Q: What is the target, and where does the binder sit on it?

A: It is a class I SAM-dependent methyltransferase from Actinomycetes, possibly a single domain of the protein. The site combines an acidic helix, neighboring strands and the C-terminal tail.

Q: The target sequence is: MLDIERQTLLAWDAYGTHHQARGTEIPEVDRLAWGYWPTAGPGEEVLGDLTGRRVLDLGSGIGKFPAYLAYKGARVDAVEGARAQHERAVARYSGQAGLHLICADAVEYLIGAEPYDVIYSIHGIPYINPHRLLPTVASALKPGGRLVFSALHTTSAGDGPSTSVTARPETLNLAGGDPLTVQMWVLTPTLWEDLLVDHGLLVDRIDILTAPGSDTPLACALIQARRSPAPPTLW

The starting design, a helical minibinder of 74 residues, is: MKKEVKDFKRFEKEYRERAKEYRAKRLEVQDGGTEEAKREAAEMAVKILADGLAKFEEVLALIESGKISLEELR

Predicted complex (target, then binder):
């Protein structure tokens, strides 16, 4: 794990501890939301039929989305690196049929995992160096398996994505506390696609999601990709 | 440099160029396009993936036989 990834993990752990202390409840959800708008944009339909499939939520946070999919009948593993966030998920969803909550570093987990039909990530992937993560994601997908993820594109302040593969500091707001700093890979859609190709994944589509009926510049990318059979270490 | 290493590096460069061509076709049909154009884009993706697999298997065999090493490909 890189030092900047550790800084982000500590920030998310502090975030989780703060909300545990406040007794913050996990909101009910009735769909997946890939953007920042719970009632707008694409939902779980982008994942297709999950019946009989092995599904991983990568960077699952408080577990609300994988729990929702499990409630709808899916079998979902959910991996979260921040201990306090994982503990919030366990406290709320332990015993949920079809849901397996895992506290682990995403890369270390993926190295040992049996392959998945679908790996999805809602704002989780940008916290991990893509050169470290994407080879393990590619190896953890079955042939023809799919990676579907959303990532910050443009901040609410109008700061657009980077054109180089570098992490940058971003603010994690903390209700009732001082803001935290996280390190994120906030990359252009073209750069994400180039990285995916270099790690054996081909993109089926990229959608830029924005707020409905709003002038806010806030946007995220929703990226749908599938596995090439060739691992990146041979390319 | 060994012939097999040169061939792999040429394949890598060509693979990236084919992926860019595929990207352009994909963008053309993502939110529309004719059914023929959509089939062409899908066929490009299948061909790129198949060629990648074939190259992967070829290179793996060369490494297993000792003809090249993984280090030489980096």
């Amino acid at each position: 794990m890189l030092d900047i990834e550790r800084q982000t993990l500590l920030a998310w752990d502090a975030y989780g501890t703060h909300h545990q202390a406040r007794g913050t409840e996990i909101p009910e959800v009735d769909r997946l939301a890939w953007g920042y708008w719970p009632t707008a944009g694409p939902g779980e339909e982008v994942l297709g039929d999950l019946t009989g499939r092995r599904v991983l939520d990568l960077g699952s946070g408080i577990g609300k989305f994988p729990a929702y999919l499990a409630y709808k009948g899916a079998r979902v593993d959910a991996v979260e690196g921040a201990r306090a966030q994982h503990e919030r998920a366990v406290a709320r969803y332990s015993g949920q049929a079809g849901l397996h909550l895992i506290c682990a570093d995403a890369v270390e987990y993926l190295i040992g995992a049996e392959p998945y039909d679908v790996i999805y990530s809602i704002h989780g992937i940008p916290y991990i160096n893509p050169h470290r993560l994407l080879p393990t994601v590619a190896s953890a997908l079955k042939p023809g398996g799919r990676l579907v993820f959303s990532a910050l594109h443009t901040t609410s302040a109008g700061d657009g994505p980077s054109t180089s593969v570098t992490a940058r500091p971003e603010t994690l707001n903390l209700a009732g506390g001082d803001p935290l700093t996280v390190q994120m890979w906030v990359l252009t859609p073209t750069l994400w696609e180039d990285l995916l190709v270099d790690h054996g994944l081909l993109v089926d589509r990229i959608d830029i999601l924005t707020a409905p009926g709003s002038d806010t510049p806030l946007a995220c990318a929703l990226i749908q990709a599938r596995r090439s059979p060739a691992p990146p270490t041979l390319w | 440099m060994k012939k097999e290493v040169k061939d792999f590096k040429r394949f890598e460069k060509e693979y990236r160029e084919r992926a860019k061509e595929y990207r352009a076709k994909r963008l053309e049909v993502q939110d529309g396009g004719t059914e023929e154009a959509k089939r062409e884009a899908a066929e490009m993706a299948v061909k790129i993936l198949a060629d990648g697999l074939a190259k992967f298997e070829e290179v793996l065999a060369l490494i297993e036989s000792g003809k090249i090493s993984l280090e030489e490909l980096r």

How certain are the comparisons?

A: The structures and the effects on binding are computed rather than measured, so they may be mistaken. Each step is compared with the parent, the best design up to that point.

Q: What does G52A, in the binder's second helix, do?

A: It comes out ahead in the prediction and is carried forward. Gly52 only grazes target Trp235, and Ala52 has no lasting target contact, though binder Tyr15 gains a hydrogen bond to the backbone of target Val197. Alanine favors a helix more than glycine does, so the benefit may come from a steadier binder.

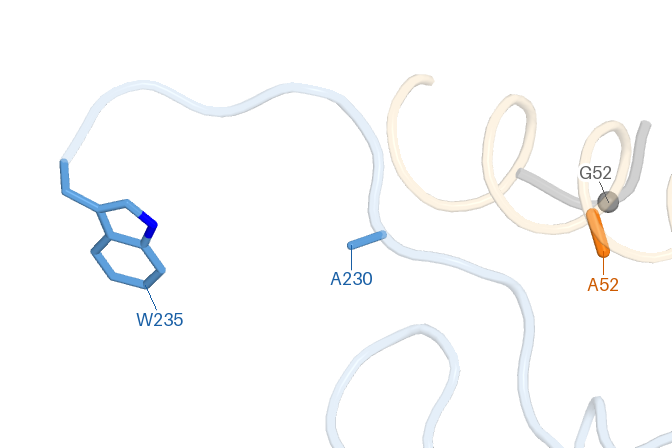
G52A beside target Ala230 and Trp235, with the old side chain gray, the new one orange and target residues blue. Here and below, any dashes link polar atoms that lie close in one sampled model; the text counts only contacts that most of the models share.

Q: And R26Y, in the first helix?

A: It is predicted to bind far worse. Arg26 forms a salt bridge with target Glu193, hydrogen-bonds to the backbone of target Val203, and rests against Val203 and Asp204. With tyrosine, the binder has no reliable placement. A rigid, neutral ring probably cannot link the acidic helix to the strand as arginine does.

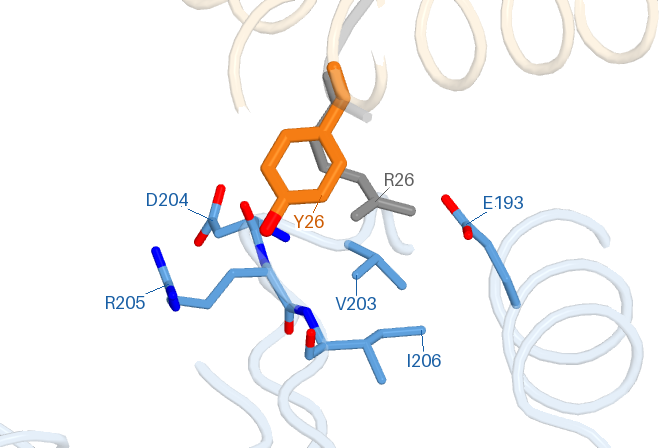
R26Y laid onto the parent's pose, near target Glu193, Val203 and Asp204.

Q: What about R23Q, a turn earlier on that helix?

A: That is a large predicted loss. Arg23 lies against target Glu193 and forms salt bridges with it and Asp194, whereas the variant's position is uncertain. Glutamine is polar but uncharged, which suggests that hydrogen bonding alone is not enough here.

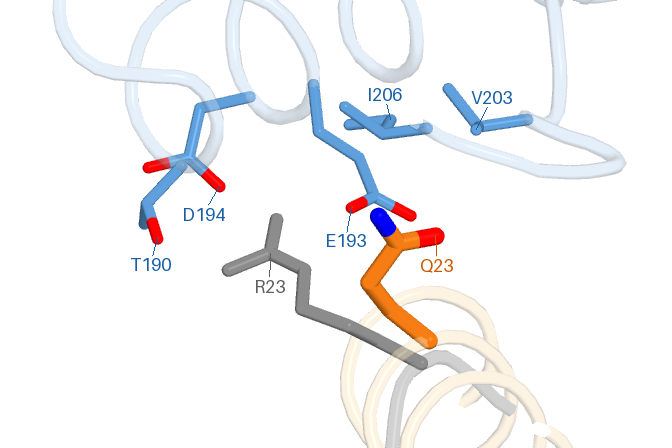
R23Q superimposed on the parent's pose, with target Thr190, Glu193 and Asp194.

Q: How does Y22I, next door, fare?

A: The modelled interaction gets much weaker. Tyr22 touches target Leu202 and hydrogen-bonds to the backbone of target Val203. Isoleucine is shorter and has no hydroxyl, which may explain why no convincing bound arrangement emerges.

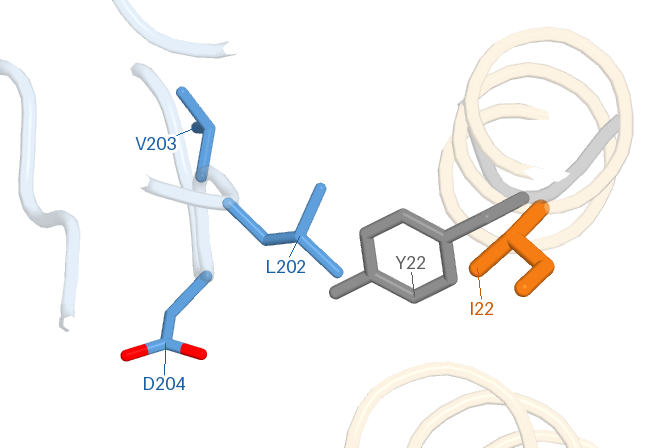
Y22I placed on the parent's pose, beside target Leu202, Val203 and Asp204.

Q: And Y22W at the same position?

A: It also comes out far behind in the prediction, without a dependable pose. Tryptophan is aromatic and can donate a hydrogen bond, but it is bulkier and its donor sits elsewhere. Both substitutions suggest that the target strand suits tyrosine's particular shape and reach.

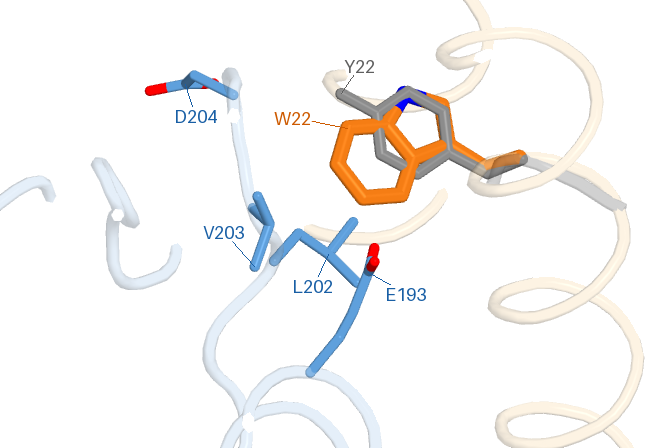
Y22W overlaid on the parent's pose, near target Glu193, Leu202 and Val203.

Q: What happens with L53I, in the second helix?

A: It is expected to reduce affinity, so leucine stays. Leu53 meets target Pro231, while Ile53 meets Pro229 instead. Binder Tyr15 gains contact with target Trp235, and binder Phe56 and Val59 with target Leu234, but binder Tyr22 loses its packing against target Leu202. Isoleucine branches close to the backbone and may shift how the helix sits, though these mixed changes do not settle the cause.

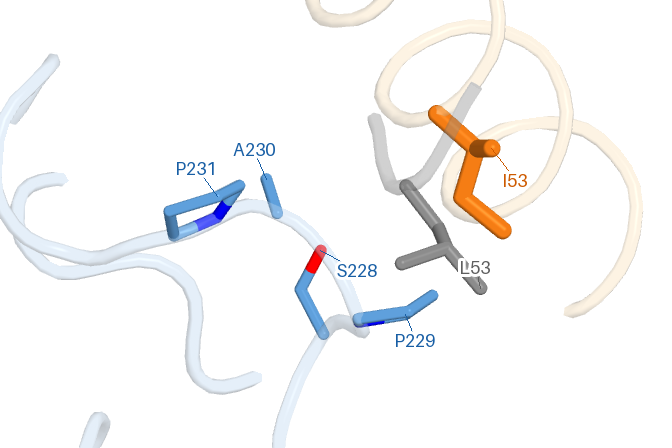
L53I alongside target Ser228, Pro229, Ala230 and Pro231.

Q: Back in the first helix, what does R26K give?

A: A large predicted loss, with no trustworthy pose. Lysine keeps the positive charge but lacks arginine's broad guanidinium group, which offers hydrogen bonds in several directions. Since tyrosine also falls short, the position probably depends on reaching target Glu193 and the Val203 backbone together.

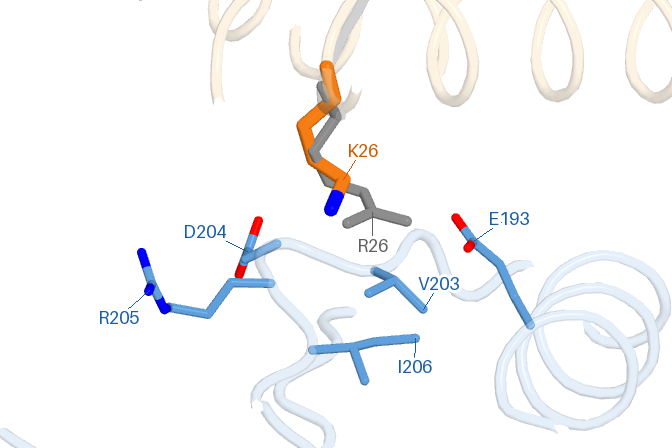
R26K laid onto the parent's pose, with target Glu193, Val203 and Asp204.

Q: How about L49F, in the second helix?

A: The modelled interaction gets stronger, and Phe49 joins Ala52 in the parent. Leu49 contacts target Leu202 and Ser228. Phenylalanine keeps those and also reaches target Arg226, Arg227 and Pro229. Its larger, flat side chain seems to cover more of the surface where the strand runs into the tail.

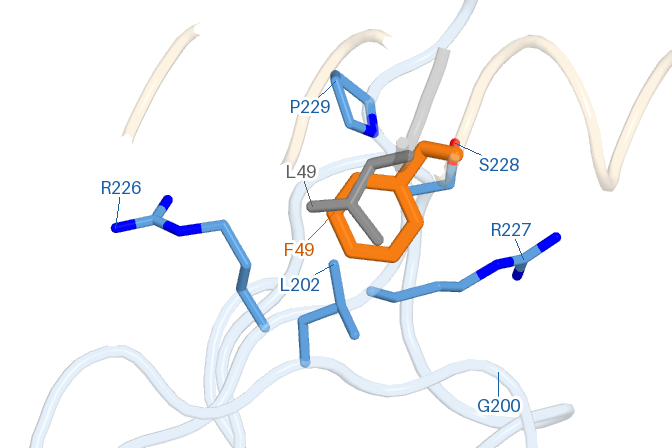
L49F among target Leu202, Arg226, Arg227, Ser228 and Pro229.

Q: What if that position then changes by F49Y?

A: The variant is predicted to bind worse, and Phe49 remains. Tyr49 retains most of the packing, but at target Arg226 it trades packing for a hydrogen bond to the backbone. That bond may not repay the cost of taking the hydroxyl out of water.

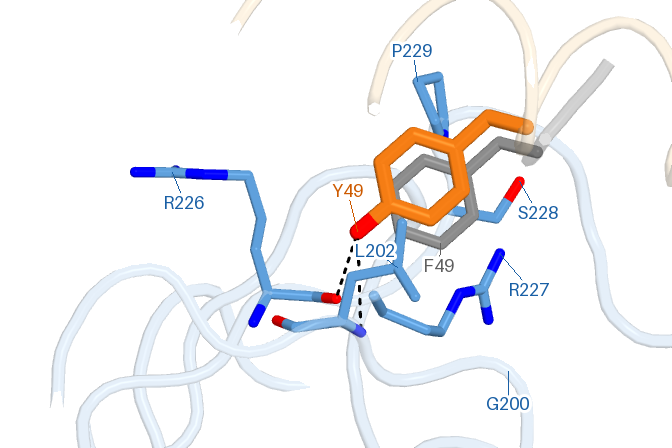
F49Y with target Leu202 and the stretch from Arg226 to Pro229.

Q: What is the effect of R23E, in the first helix?

A: It is expected to reduce affinity sharply. Arg23 pairs with target Glu193 and Asp194, so glutamate would put a negative charge opposite these acids. Repulsion is a likely reason the binder finds no settled position.

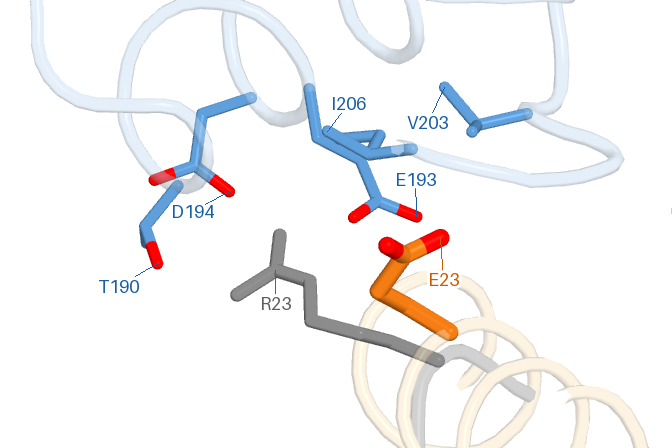
R23E superimposed on the parent's pose, near target Glu193 and Asp194.

Q: How does R26K fare now that the parent has Phe49?

A: Again it lands far behind in the prediction, with its placement uncertain. The added packing in the second helix apparently cannot replace arginine's hold on target Glu193 and Val203.

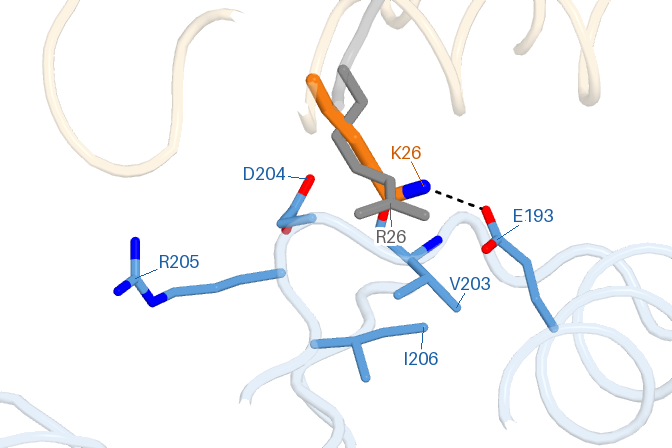
R26K near target Glu193, Val203, Asp204 and Arg205.

Q: And R16E, earlier in the first helix?

A: The predicted loss is large. Arg16 forms a salt bridge with target Asp198, and the glutamate variant has no reliable pose. Reversing the charge presumably turns attraction into repulsion, though this step cannot say how a neutral residue would do.

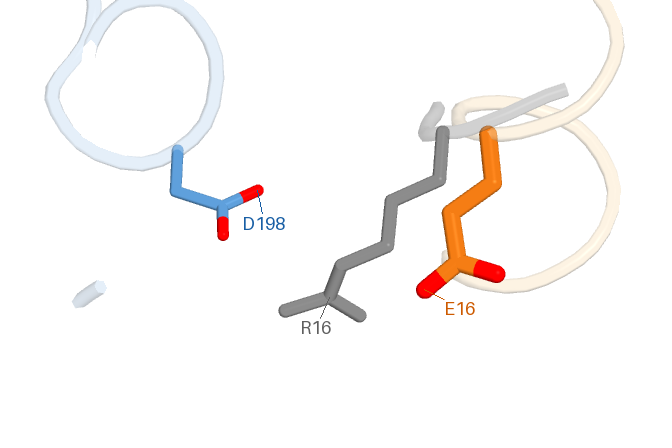
R16E beside target Asp198.

Q: What does R23L do?

A: It is predicted to bind much worse, and no clear pose results. Leucine could mimic the hydrocarbon part of arginine, but not its salt bridges to target Glu193 and Asp194. Polar, acidic and hydrophobic replacements all point toward a need for positive charge here.

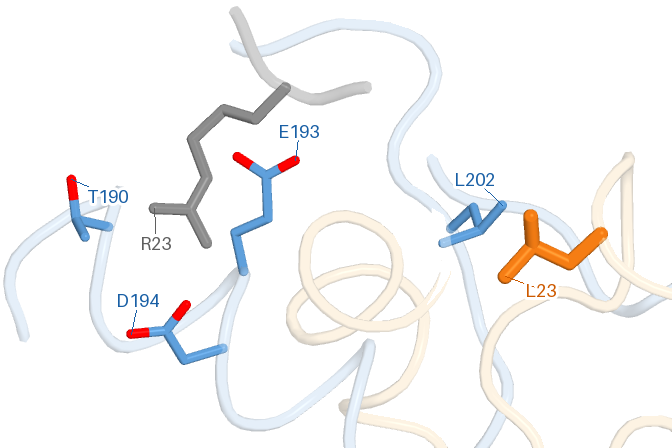
R23L placed on the parent's pose, with target Thr190, Glu193 and Asp194.

Q: What about V46E, in the second helix?

A: It is expected to enhance affinity and becomes part of the parent. Val46 makes no consistent contact with the target, while Glu46 forms a salt bridge with target Arg226. Elsewhere, binder Phe8 gains contact with target Leu234, and binder Tyr15 and Ala52 with target Trp235, while binder Leu53 leaves target Pro231. The new charge pair is the simplest explanation, although the changes along the tail may contribute.

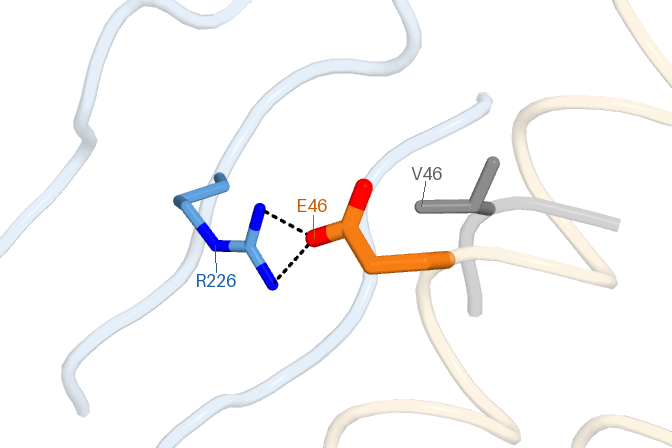
V46E beside target Arg226.

Q: What happens when F49L restores the original leucine in this parent?

A: The modelled interaction gets far weaker, so Phe49 is kept. Leucine still touches target Leu202, Ser228 and Pro229, but no longer Arg226 or Arg227. Binder Phe56 loses target Trp235, and binder Leu60 loses target Pro231 and Leu234, although binder Phe11 picks up Trp235. The ring may help seat the whole second helix, including Glu46.

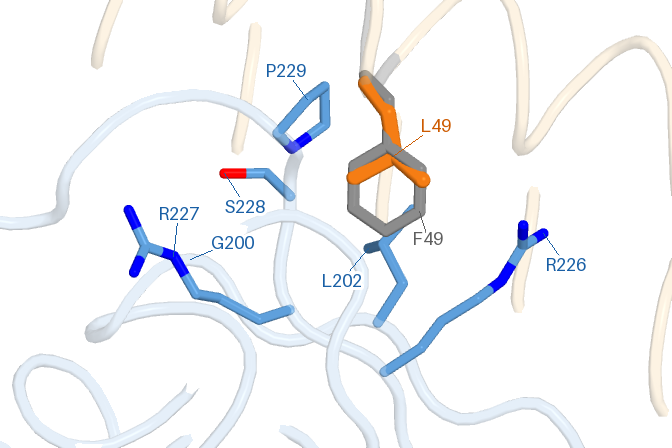
F49L among target Leu202, Arg226, Arg227, Ser228 and Pro229.

Q: And F8A, near the start of the first helix?

A: It comes out behind in the prediction and is not kept. Phe8 leans on target Leu234, whereas Ala8 has no stable target contact. Binder Phe11 and Glu12 gain contact with target Trp235, but binder Phe56 loses it, and binder Leu60 separates from target Pro231 and Leu234. The large side chain probably helps hold the tail against both helices.

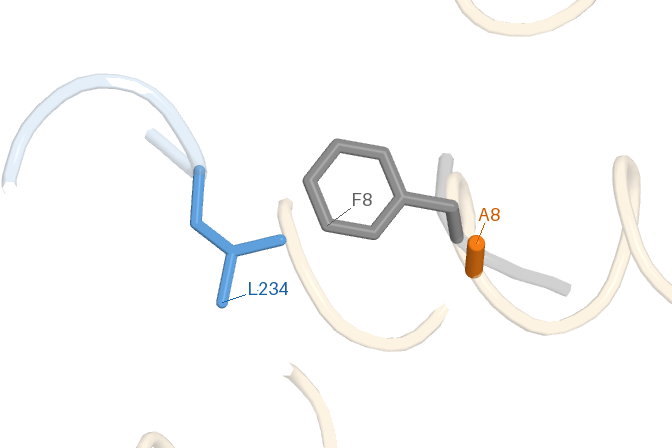
F8A beside target Leu234.

Q: Which design is best overall?

A: The one with V46E+L49F+G52A, which is predicted to bind far better than the start and has a confidently modelled interface. Its sequence is: MKKEVKDFKRFEKEYRERAKEYRAKRLEVQDGGTEEAKREAAEMAEKIFADALAKFEEVLALIESGKISLEELR

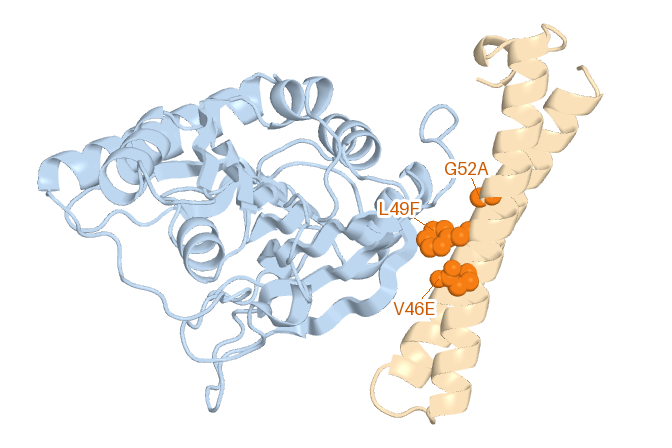
The whole final complex, with the target pale blue, the binder pale orange and the side chains of V46E+L49F+G52A as orange spheres.

Q: So what does this target want from a binder?

A: On the binder's first helix, the predictions favor arginines at 16, 23 and 26, facing target Asp198, Asp194 and Glu193, with Tyr22 and Arg26 bonding to the backbone of target Val203. Binder Gln30 and Asp31 also engage target Arg205, but no step tests them.

On the second helix, they favor an acid at 46 opposite target Arg226, phenylalanine at 49 where strand meets tail, and alanine over glycine at 52. Hydrophobic binder residues Phe8, Leu53, Phe56, Val59 and Leu60 line the target's tail.

The predictions argue against removing the charge at binder position 23, reversing it at 16 or 23, putting isoleucine at 22 or tyrosine at 26, and shrinking the side chains at 8 and 49. Even the conservative-looking R26K, Y22W, F49Y and L53I are predicted losses, so shape and hydrogen-bond geometry appear to matter alongside charge and hydrophobicity.